# Stepwise variation of a minibinder against a bacterial lipocalin-like domain-containing protein

Target sequence: MKRITHLTGISLLLAVTVLAHPWQKSDFSGTWVLDKDKSFSNGAGFDQTMTITHKNDAFKIEAKQKTARGEQAITEEFTLDGKVSEYNPPQPPNARGKRTASWLPNGRTILVNDEVSADGKVIRQVSRKMTLSADGKTLTVDLFIDDSRGSFESKRIYNRAG

Starting minibinder sequence (92 residues): SAKEELRGLLRKYYQAYLQVTEESPEEEKEKVRRVFRSAIEEIERILERAGDERERRAAREYGRQKKRLLKSLEDLFNVPRELREIVDRLIE

A model of the two together, with the target as the first chain:
């Protein structure tokens, strides 16, 4: 018997049904191509494609972004366990990053928060809310960046490429 | 300054928005709507306290940059027309 007391034996069936549905976790794996017409940014360029490898709590993003200097690749790896992990951001050279990544209760949304510090000061905060559509064909990334220049937001909508 | 106060308010709003999904209970979504509504009202108060026109112009430009986030919330929270109209007036 679950933590639910014996007082209502009939409610056991209802509790099981509710628990089974809300906790099922989605698989973000795939190649995702930006839909520029549905996306918005008031900042720097967009990741044109993202390849996500998602197995259990392990999450890997390989993104490609077209710039004036050509196509650039960025790789990120983290665990969806809500624990702080550390990394070295590519810019600035002396920066240190701290990241948490966790599920929201709907089983298809993850929240990734980054805090970047340099010289003992927080210089950048980045939040990413990544939502997989119910049919699994659309990935939405709500991006919020707060740094010394101000705050910047983007809503990036990606379609699954096969 | 007015810009820094607006940045602080919008950060609090964004943090609340980030925690809610379409499947969240209606009461949780309404809490985010109240935070958003309060932030809009405070933007007006901050603009009224701004000391000169340059500072007010900067705050209005910041508000225009955030209007697109408001529109994305309309799909999730059914943002009332009154809030949309307030934002439109702020960025004129």
């Amino acid at each position: 018997m679950k933590r639910i007391t014996h007082l209502t034996g009939i409610s056991l069936l209802l509790a099981v049904t509710v628990l089974a549905h809300p906790w099922q976790k989605s698989d973000f794996s795939g190649t995702w191509v930006l839909d520029k017409d549905k996306s918005f940014s008031n900042g720097a360029g967009f990741d044109q494609t993202m390849t996500i490898t998602h197995k259990n709590d392990a999450f890997k993003i390989e993104a490609k972004q077209k710039t004036a200097r050509g196509e650039q690749a960025i790789t990120e790896e983290f665990t969806l366990d809500g624990k702080v992990s550390e990394y070295n951001p590519p810019q600035p050279p002396n920066a240190r990053g701290k990241r948490t990544a966790s599920w929201l209760p709907n089983g298809r949304t993850i929240l990734v928060n980054d805090e970047v510090s340099a010289d003992g000061k927080v210089i950048r905060q980045v939040s990413r809310k990544m939502t997989l559509s119910a049919d699994g064909k659309t990935l939405t990334v709500d991006l919020f960046i707060d740094d010394s220049r101000g705050s910047f937001e983007s809503k990036r909508i990606y379609n699954r490429a096969g | 300054s007015a810009k820094e106060e607006l940045r602080g308010l919008l950060r609090k709003y964004y943090q609340a928005y980030l925690q809610v999904t379409e499947e969240s209970p209606e009461e949780e979504k309404e809490k985010v709507r109240r935070v958003f509504r309060s932030a809009i009202e405070e933007i007006e108060r901050i603009l009224e306290r701004a000391g000169d026109e340059r500072e007010r112009r900067a705050a209005r430009e910041y508000g225009r940059q955030k209007k697109r986030l408001l529109k994305s919330l309309e799909d999730l929270f059914n943002v009332p027309r009154e809030l949309r109209e307030i934002v439109d007036r702020l960025i004129e």

The site lay mainly on the target's β-strands. Binder helix 1 ran past target Asp146, Phe144, Asp142, Lys129 and Leu111, and the following loop reached target Asn106 and Arg108. Binder helix 3 met target Ser151, Glu153 and Phe40. All structures and binding changes described here were computed, not measured.

## 1. S72D

The S72D swap left predicted affinity essentially as it was. Serine and aspartate at this helix 3 position both only grazed target Lys155, so the added negative charge found no steady partner. The starting design remained the running best.

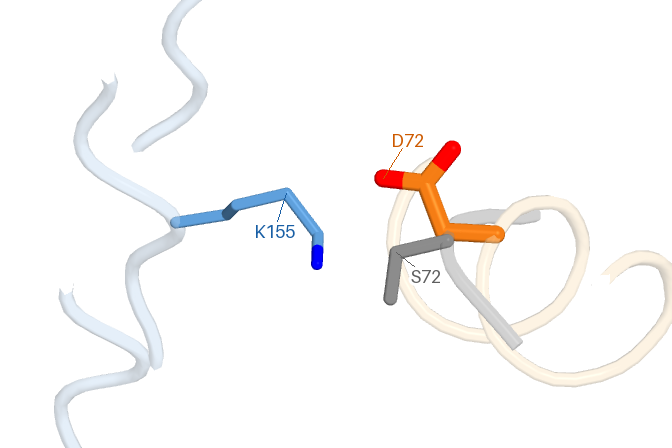
S72D beside target Lys155, with the old side chain in gray, the new one in orange and target residues in blue. The close-ups each come from a single predicted structure, whose polar contacts are dashed; the discussion ignores those that don't recur across predictions.

## 2. R68I

The computed affinity conferred by R68I roughly equaled that of the running best. Isoleucine in helix 3 rested against target Phe40 as arginine had, suggesting that this contact needed nonpolar surface rather than charge. The swap was not kept.

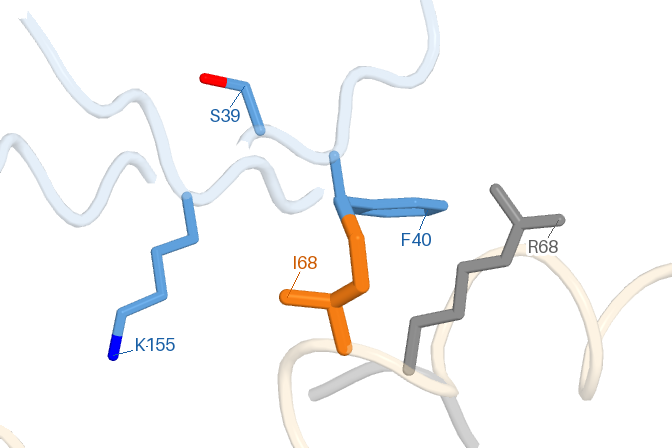
R68I with target Ser39, Phe40 and Lys155.

## 3. R7K+E22W+Q65G

One would expect the R7K+E22W+Q65G variant to bind more weakly than the running best. It could not be placed reliably on the target and was dropped. In helix 1, binder Arg7 had formed a salt bridge with target Asp146 and a hydrogen bond to the Asp147 backbone, a pairing that lysine's single amino group may struggle to reproduce. Binder Glu22 and Gln65 had made only glancing contacts, although glycine can destabilize a helix.

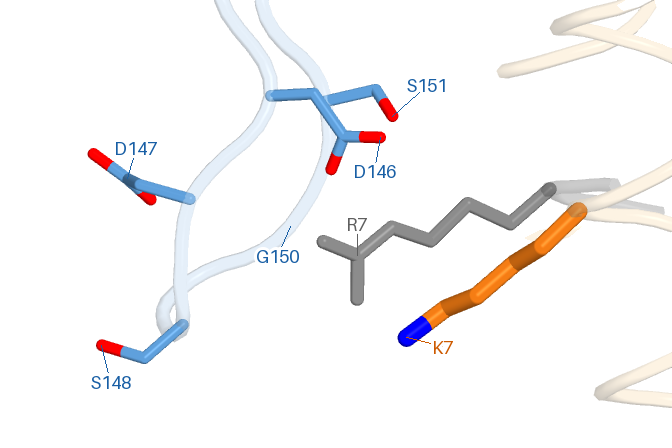
R7K with target Asp146, Asp147, Gly150 and Ser151.

## 4. Y14Q+E23D+I40L

The Y14Q+E23D+I40L variant's predicted affinity was higher, and it became the running best. Binder Gln14 lay against target Phe144 as tyrosine had, and Asp23 preserved the loop's hydrogen bond to target Asn106 and salt bridge to Arg108. Position 40, in helix 2, stayed outside the interface.

The binder shifted, bringing its Tyr17 against target Lys129 and its Arg84 to Ser151, while its Lys66 left target Glu153. The gain may reflect this repositioning and could not be assigned to one swap.

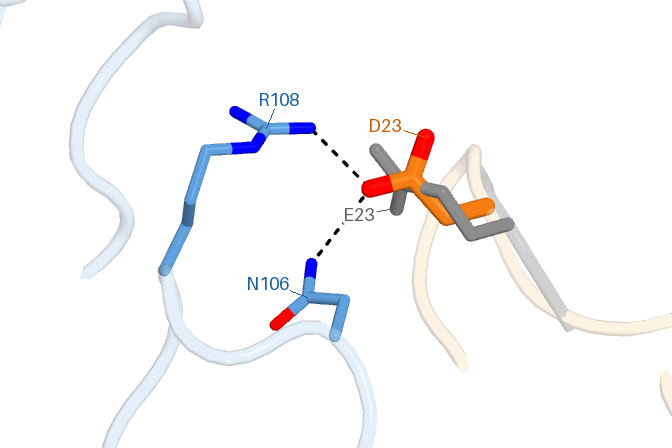
E23D with target Asn106 and Arg108.

## 5. Q14M+Q15M+Y17T

The Q14M+Q15M+Y17T variant was predicted to bind less tightly than the running best and was dropped. In helix 1, Met14 still touched target Phe144 and Met15 reached target Asn113. However, binder Tyr17 had lain against target Lys129, Asp142 and Phe144 and hydrogen-bonded to the first two, whereas the short threonine only brushed Lys129. That loss was a likely cause, though the binder also shifted and its Arg84 disengaged.

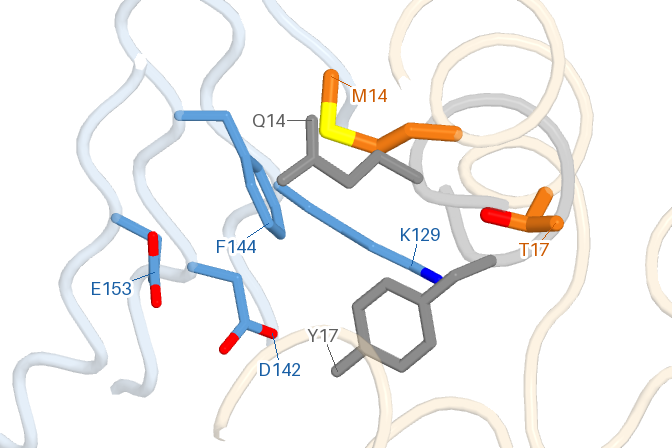
Y17T and Q14M with target Lys129, Asp142, Phe144 and Glu153.

## 6. L6I+Y13F+Q14Y

The L6I+Y13F+Q14Y swaps left modelled affinity about the same and were not kept. Binder positions 6 and 13 had no stable contact before or after. The restored Tyr14 touched target Glu153 as well as Phe144, but binder Tyr17 and Leu18 lost some packing, possibly offsetting the larger ring's reach.

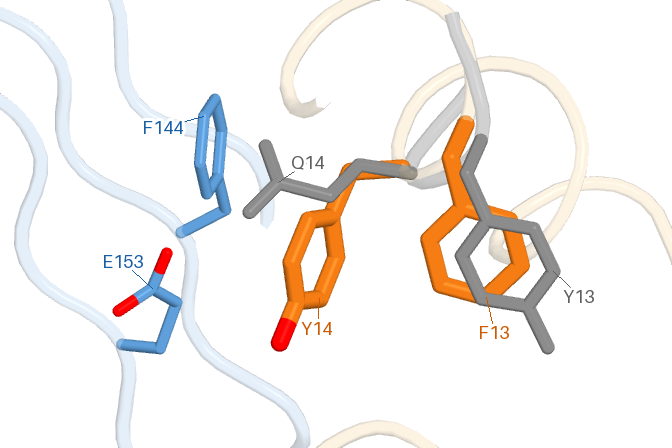
Q14Y and Y13F with target Phe144 and Glu153.

## 7. Q14E+D23P+R84L

The predicted affinity conferred by Q14E+D23P+R84L trailed far behind that of the running best. No dependable binding arrangement emerged, and the variant was discarded. Proline removed the carboxylate that had engaged target Asn106 and Arg108. Leucine in helix 4 could not replace Arg84's salt bridge to target Glu153, and Glu14 added negative charge near an already acidic surface. Any of these could have contributed.

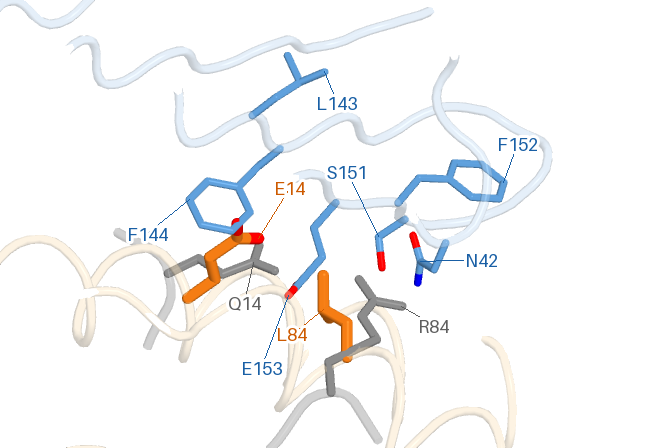
R84L and Q14E, overlaid on the earlier pose, with target Phe144, Ser151 and Glu153.

## 8. E55L+K66M+D75E

One would expect the E55L+K66M+D75E variant to bind far more tightly, and it became the running best. All three swaps lay in helix 3. Binder Glu75, one methylene longer than aspartate, formed a new salt bridge with target Lys155, while positions 55 and 66 had no lasting contact in either design.

The pose also moved. Binder Glu22 paired with target Arg108, and binder Gln65 engaged target Ser151 and Glu153. Binder Arg84 left target Ser151, and Arg11 lost its bridge to target Asp146. The individual contributions remained unresolved.

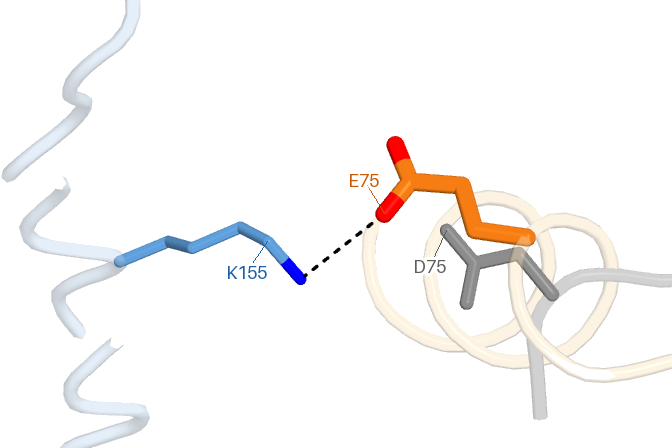
D75E with target Lys155, the earlier binder overlaid on the new pose.

## 9. L10R+Y17V+R68A

The L10R+Y17V+R68A variant's computed affinity was far lower, and it was discarded. Valine, like threonine before it, lost Tyr17's contacts apart from a faint touch on target Lys129. Alanine gave up Arg68's packing on target Phe40 and the salt bridge it had by then acquired with Glu153. Binder Arg10 only skimmed the target. Shortening two well-connected side chains probably explained much of the decline.

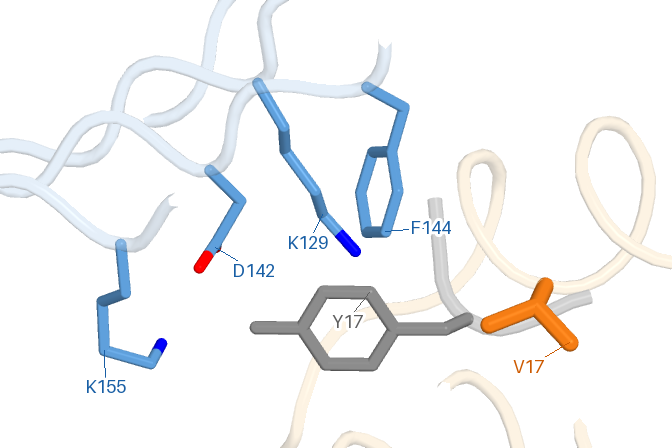
Y17V with target Lys129, Asp142, Phe144 and Lys155.

## 10. E22Q+E61K+R68H

By prediction, the E22Q+E61K+R68H variant may well bind as tightly as the running best, which was retained. Binder His68 kept the packing on target Phe40 and Glu153 and replaced the salt bridge with a hydrogen bond. Gln22 lost the bridge to target Arg108, suggesting it was dispensable, although binder Arg11 regained its own with target Asp146. Position 61 lost only a marginal contact.

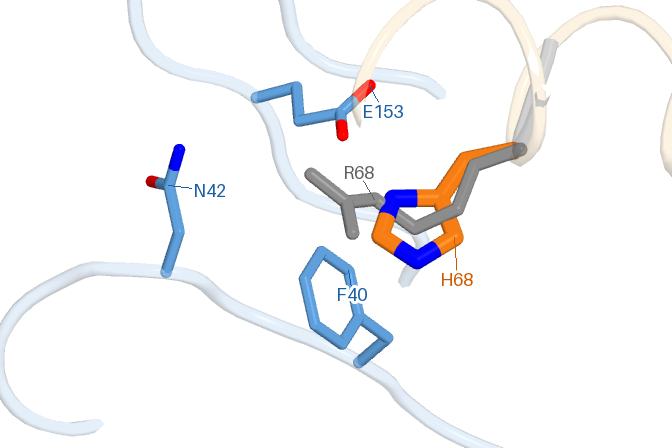
R68H with target Phe40, Asn42 and Glu153.

## 11. R68W

The R68W swap weakened predicted affinity and was dropped. Tryptophan still lay against target Phe40 but lost both the packing and the salt bridge with Glu153. As this was the only swap, the result suggested that in this pose a bulky ring could not make up for losing the acidic partner. Isoleucine had been tolerated at step 2, before that bridge existed.

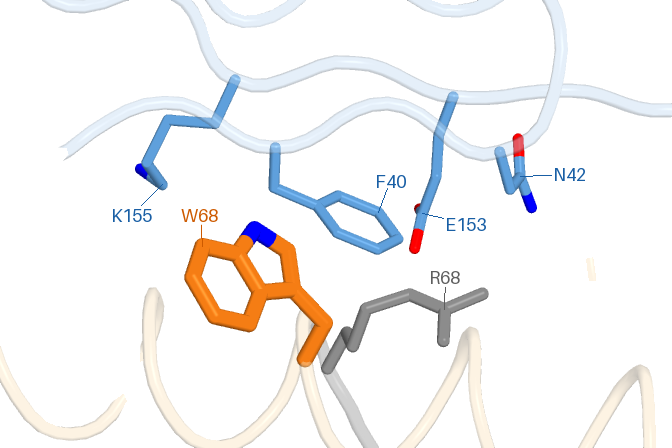
R68W with target Phe40, Asn42, Glu153 and Lys155.

## 12. E74D

The modelled affinity conferred by E74D about matched that of the running best, and the swap was not kept. Neither acid at this helix 3 position held on to the target. Binder Glu75 lost its bridge to target Lys155 while Arg11 regained one with target Asp146, cautioning against crediting step 8 to the Glu75 bridge alone.

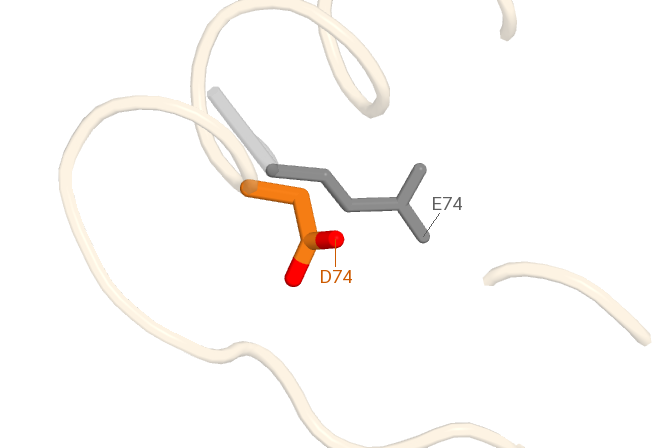
E74D, with no target residue close enough to be drawn.

## 13. Q14R+Q65R+R68K

One would expect the Q14R+Q65R+R68K variant to bind about as tightly as the running best, which stayed in place. Binder Lys68 touched only target Phe40, but Arg65 took over the salt bridge to target Glu153 and hydrogen-bonded to Ser151. Binder Arg14 kept the contact with target Phe144 and added a bridge to Asp146. These gains may have been balanced by contacts lost at binder Tyr17, Leu69 and Ser72.

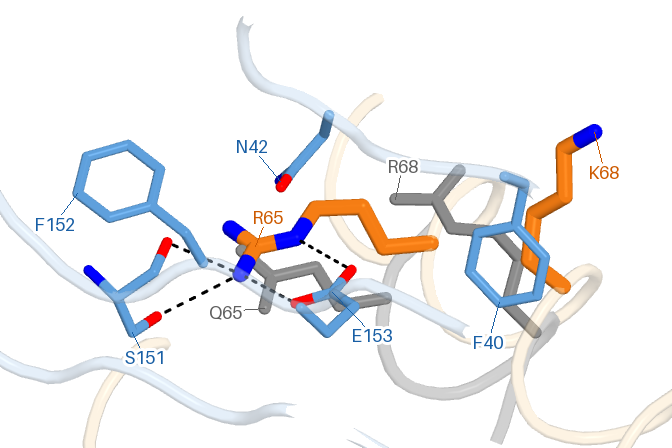
Q65R and R68K with target Phe40, Ser151 and Glu153.

## 14. L18M+T21L+R68V

The L18M+T21L+R68V variant's predicted affinity was far lower. It found no convincing position on the target and was discarded. In helix 1, binder Leu18 had nestled among target Leu111, Ser127, Lys129 and Phe144, while the loop residue Thr21 had fitted against target Leu104, Asn106 and Thr109. Differently shaped side chains may have disturbed these fits, and Val68 could not form a salt bridge with target Glu153.

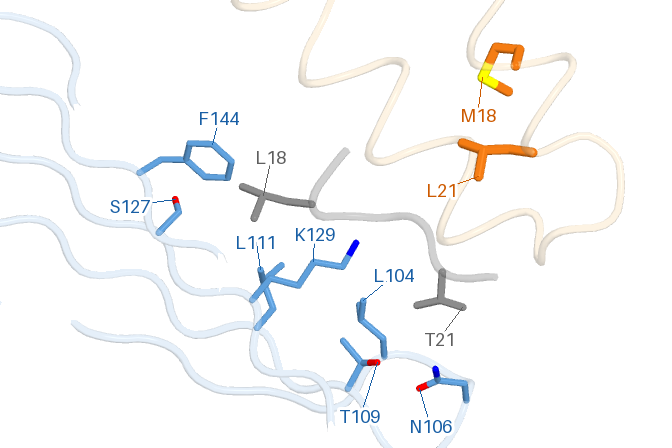
L18M and T21L, overlaid on the earlier pose, with target Leu104, Asn106, Thr109, Leu111, Lys129 and Phe144.

## 15. Y13Q

Taken alone, Y13Q was predicted to tighten binding, and this variant became the running best. Neither tyrosine nor glutamine at this helix 1 position made a stable contact with the target, so the contacts did not explain the gain. An effect on the binder's own helix packing was possible.

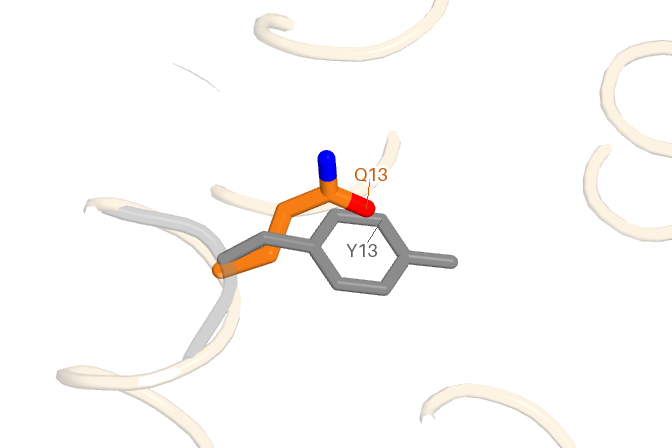
Y13Q, with no target residue near enough to be shown.

## 16. Q14N+V20A+R68K

The Q14N+V20A+R68K swaps weakened computed affinity and were dropped. Binder Asn14 still touched target Phe144, and Ala20 kept the loop's backbone hydrogen bond to target Lys129. Lys68 again lost target Glu153, now without an Arg65 to compensate. Binder Thr21 and Asp23 also lost contacts with target Thr109 and Asn106, respectively, so a looser loop may have contributed.

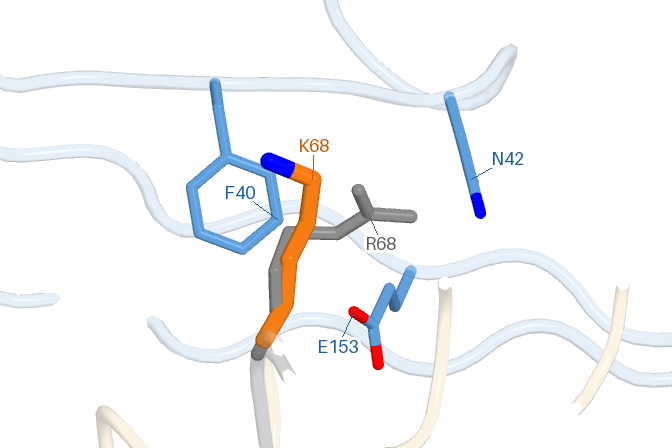
R68K with target Phe40, Asn42 and Glu153.

## 17. Q19Y

The predicted affinity conferred by Q19Y was level with that of the running best, and the swap was not kept. At the end of helix 1, glutamine had grazed target Leu104 and Leu111, whereas tyrosine settled against Leu111. This extra nonpolar contact apparently added little.

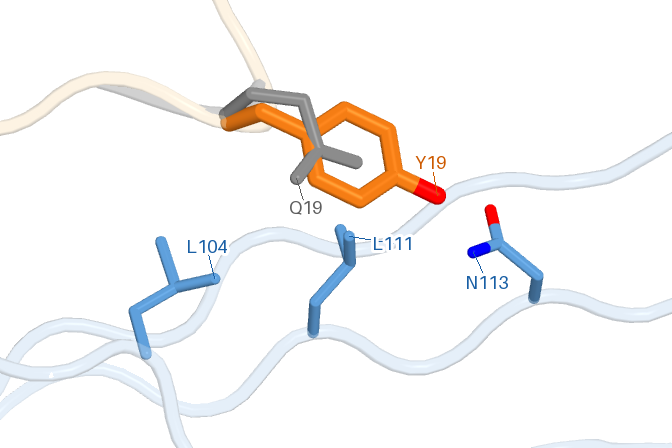
Q19Y with target Leu104, Leu111 and Asn113.

## 18. L18A+E22R+R68E

One would expect the L18A+E22R+R68E variant to bind far more weakly than the running best. It yielded no trustworthy complex and was discarded. Alanine removed most of the side chain that had packed between target Leu111 and Phe144. The other swaps reversed charges, so that in the earlier pose binder Arg22 would face target Arg108 and binder Glu68 would face target Glu153. Lost packing and repulsion were both plausible causes.

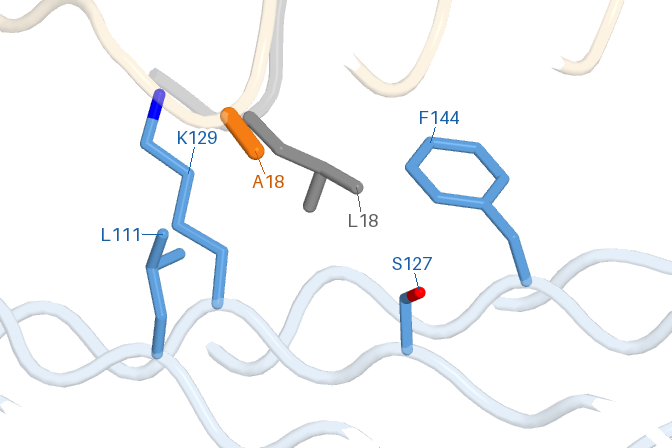
L18A, overlaid on the earlier pose, with target Leu111, Ser127, Lys129 and Phe144.

## Final design and preferences of the site

The best design overall came from step 15 and carried Y13Q+Y14Q+E23D+I40L+E55L+K66M+D75E. Its interface was modelled with confidence, and its predicted binding was far stronger than that of the starting design.

Final sequence: SAKEELRGLLRKQQQAYLQVTEDSPEEEKEKVRRVFRSALEEIERILERAGDERLRRAAREYGRQMKRLLKSLEELFNVPRELREIVDRLIE

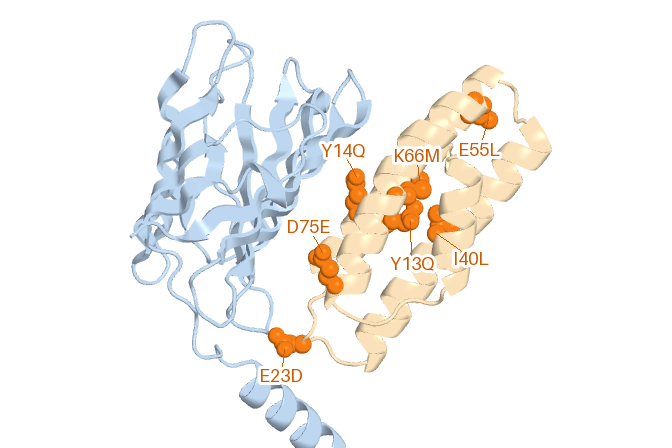
The final complex, with the target in pale blue, the binder in pale orange and side chains that differ from the start as orange spheres.

The predictions favored a packed center with complementary charges around it. At the center, binder Tyr17 and Leu18 covered target Leu111, Lys129, Asp142 and Phe144, and Thr21 fitted beside target Leu104 and Thr109. Binder Arg7 and Arg11 faced target Asp146, while an acid at position 23 met target Asn106 and Arg108. These preferences rested on retained contacts and combined swaps rather than isolated tests.

On helix 3, the predictions favored a side chain at 68 that touched target Phe40, together with a salt bridge or hydrogen bond to target Glu153 from position 68 or 65. Binder Glu22 and Glu75 added bridges to target Arg108 and Lys155 that appeared replaceable. Position 14 accepted several side chains against target Phe144, and glutamine was preferred to tyrosine at 13 despite lying outside the interface.

The predictions disfavored tryptophan at 68, as well as combinations that shortened Tyr17, replaced Leu18, put proline at 23 or set like charges against target Arg108 and Glu153.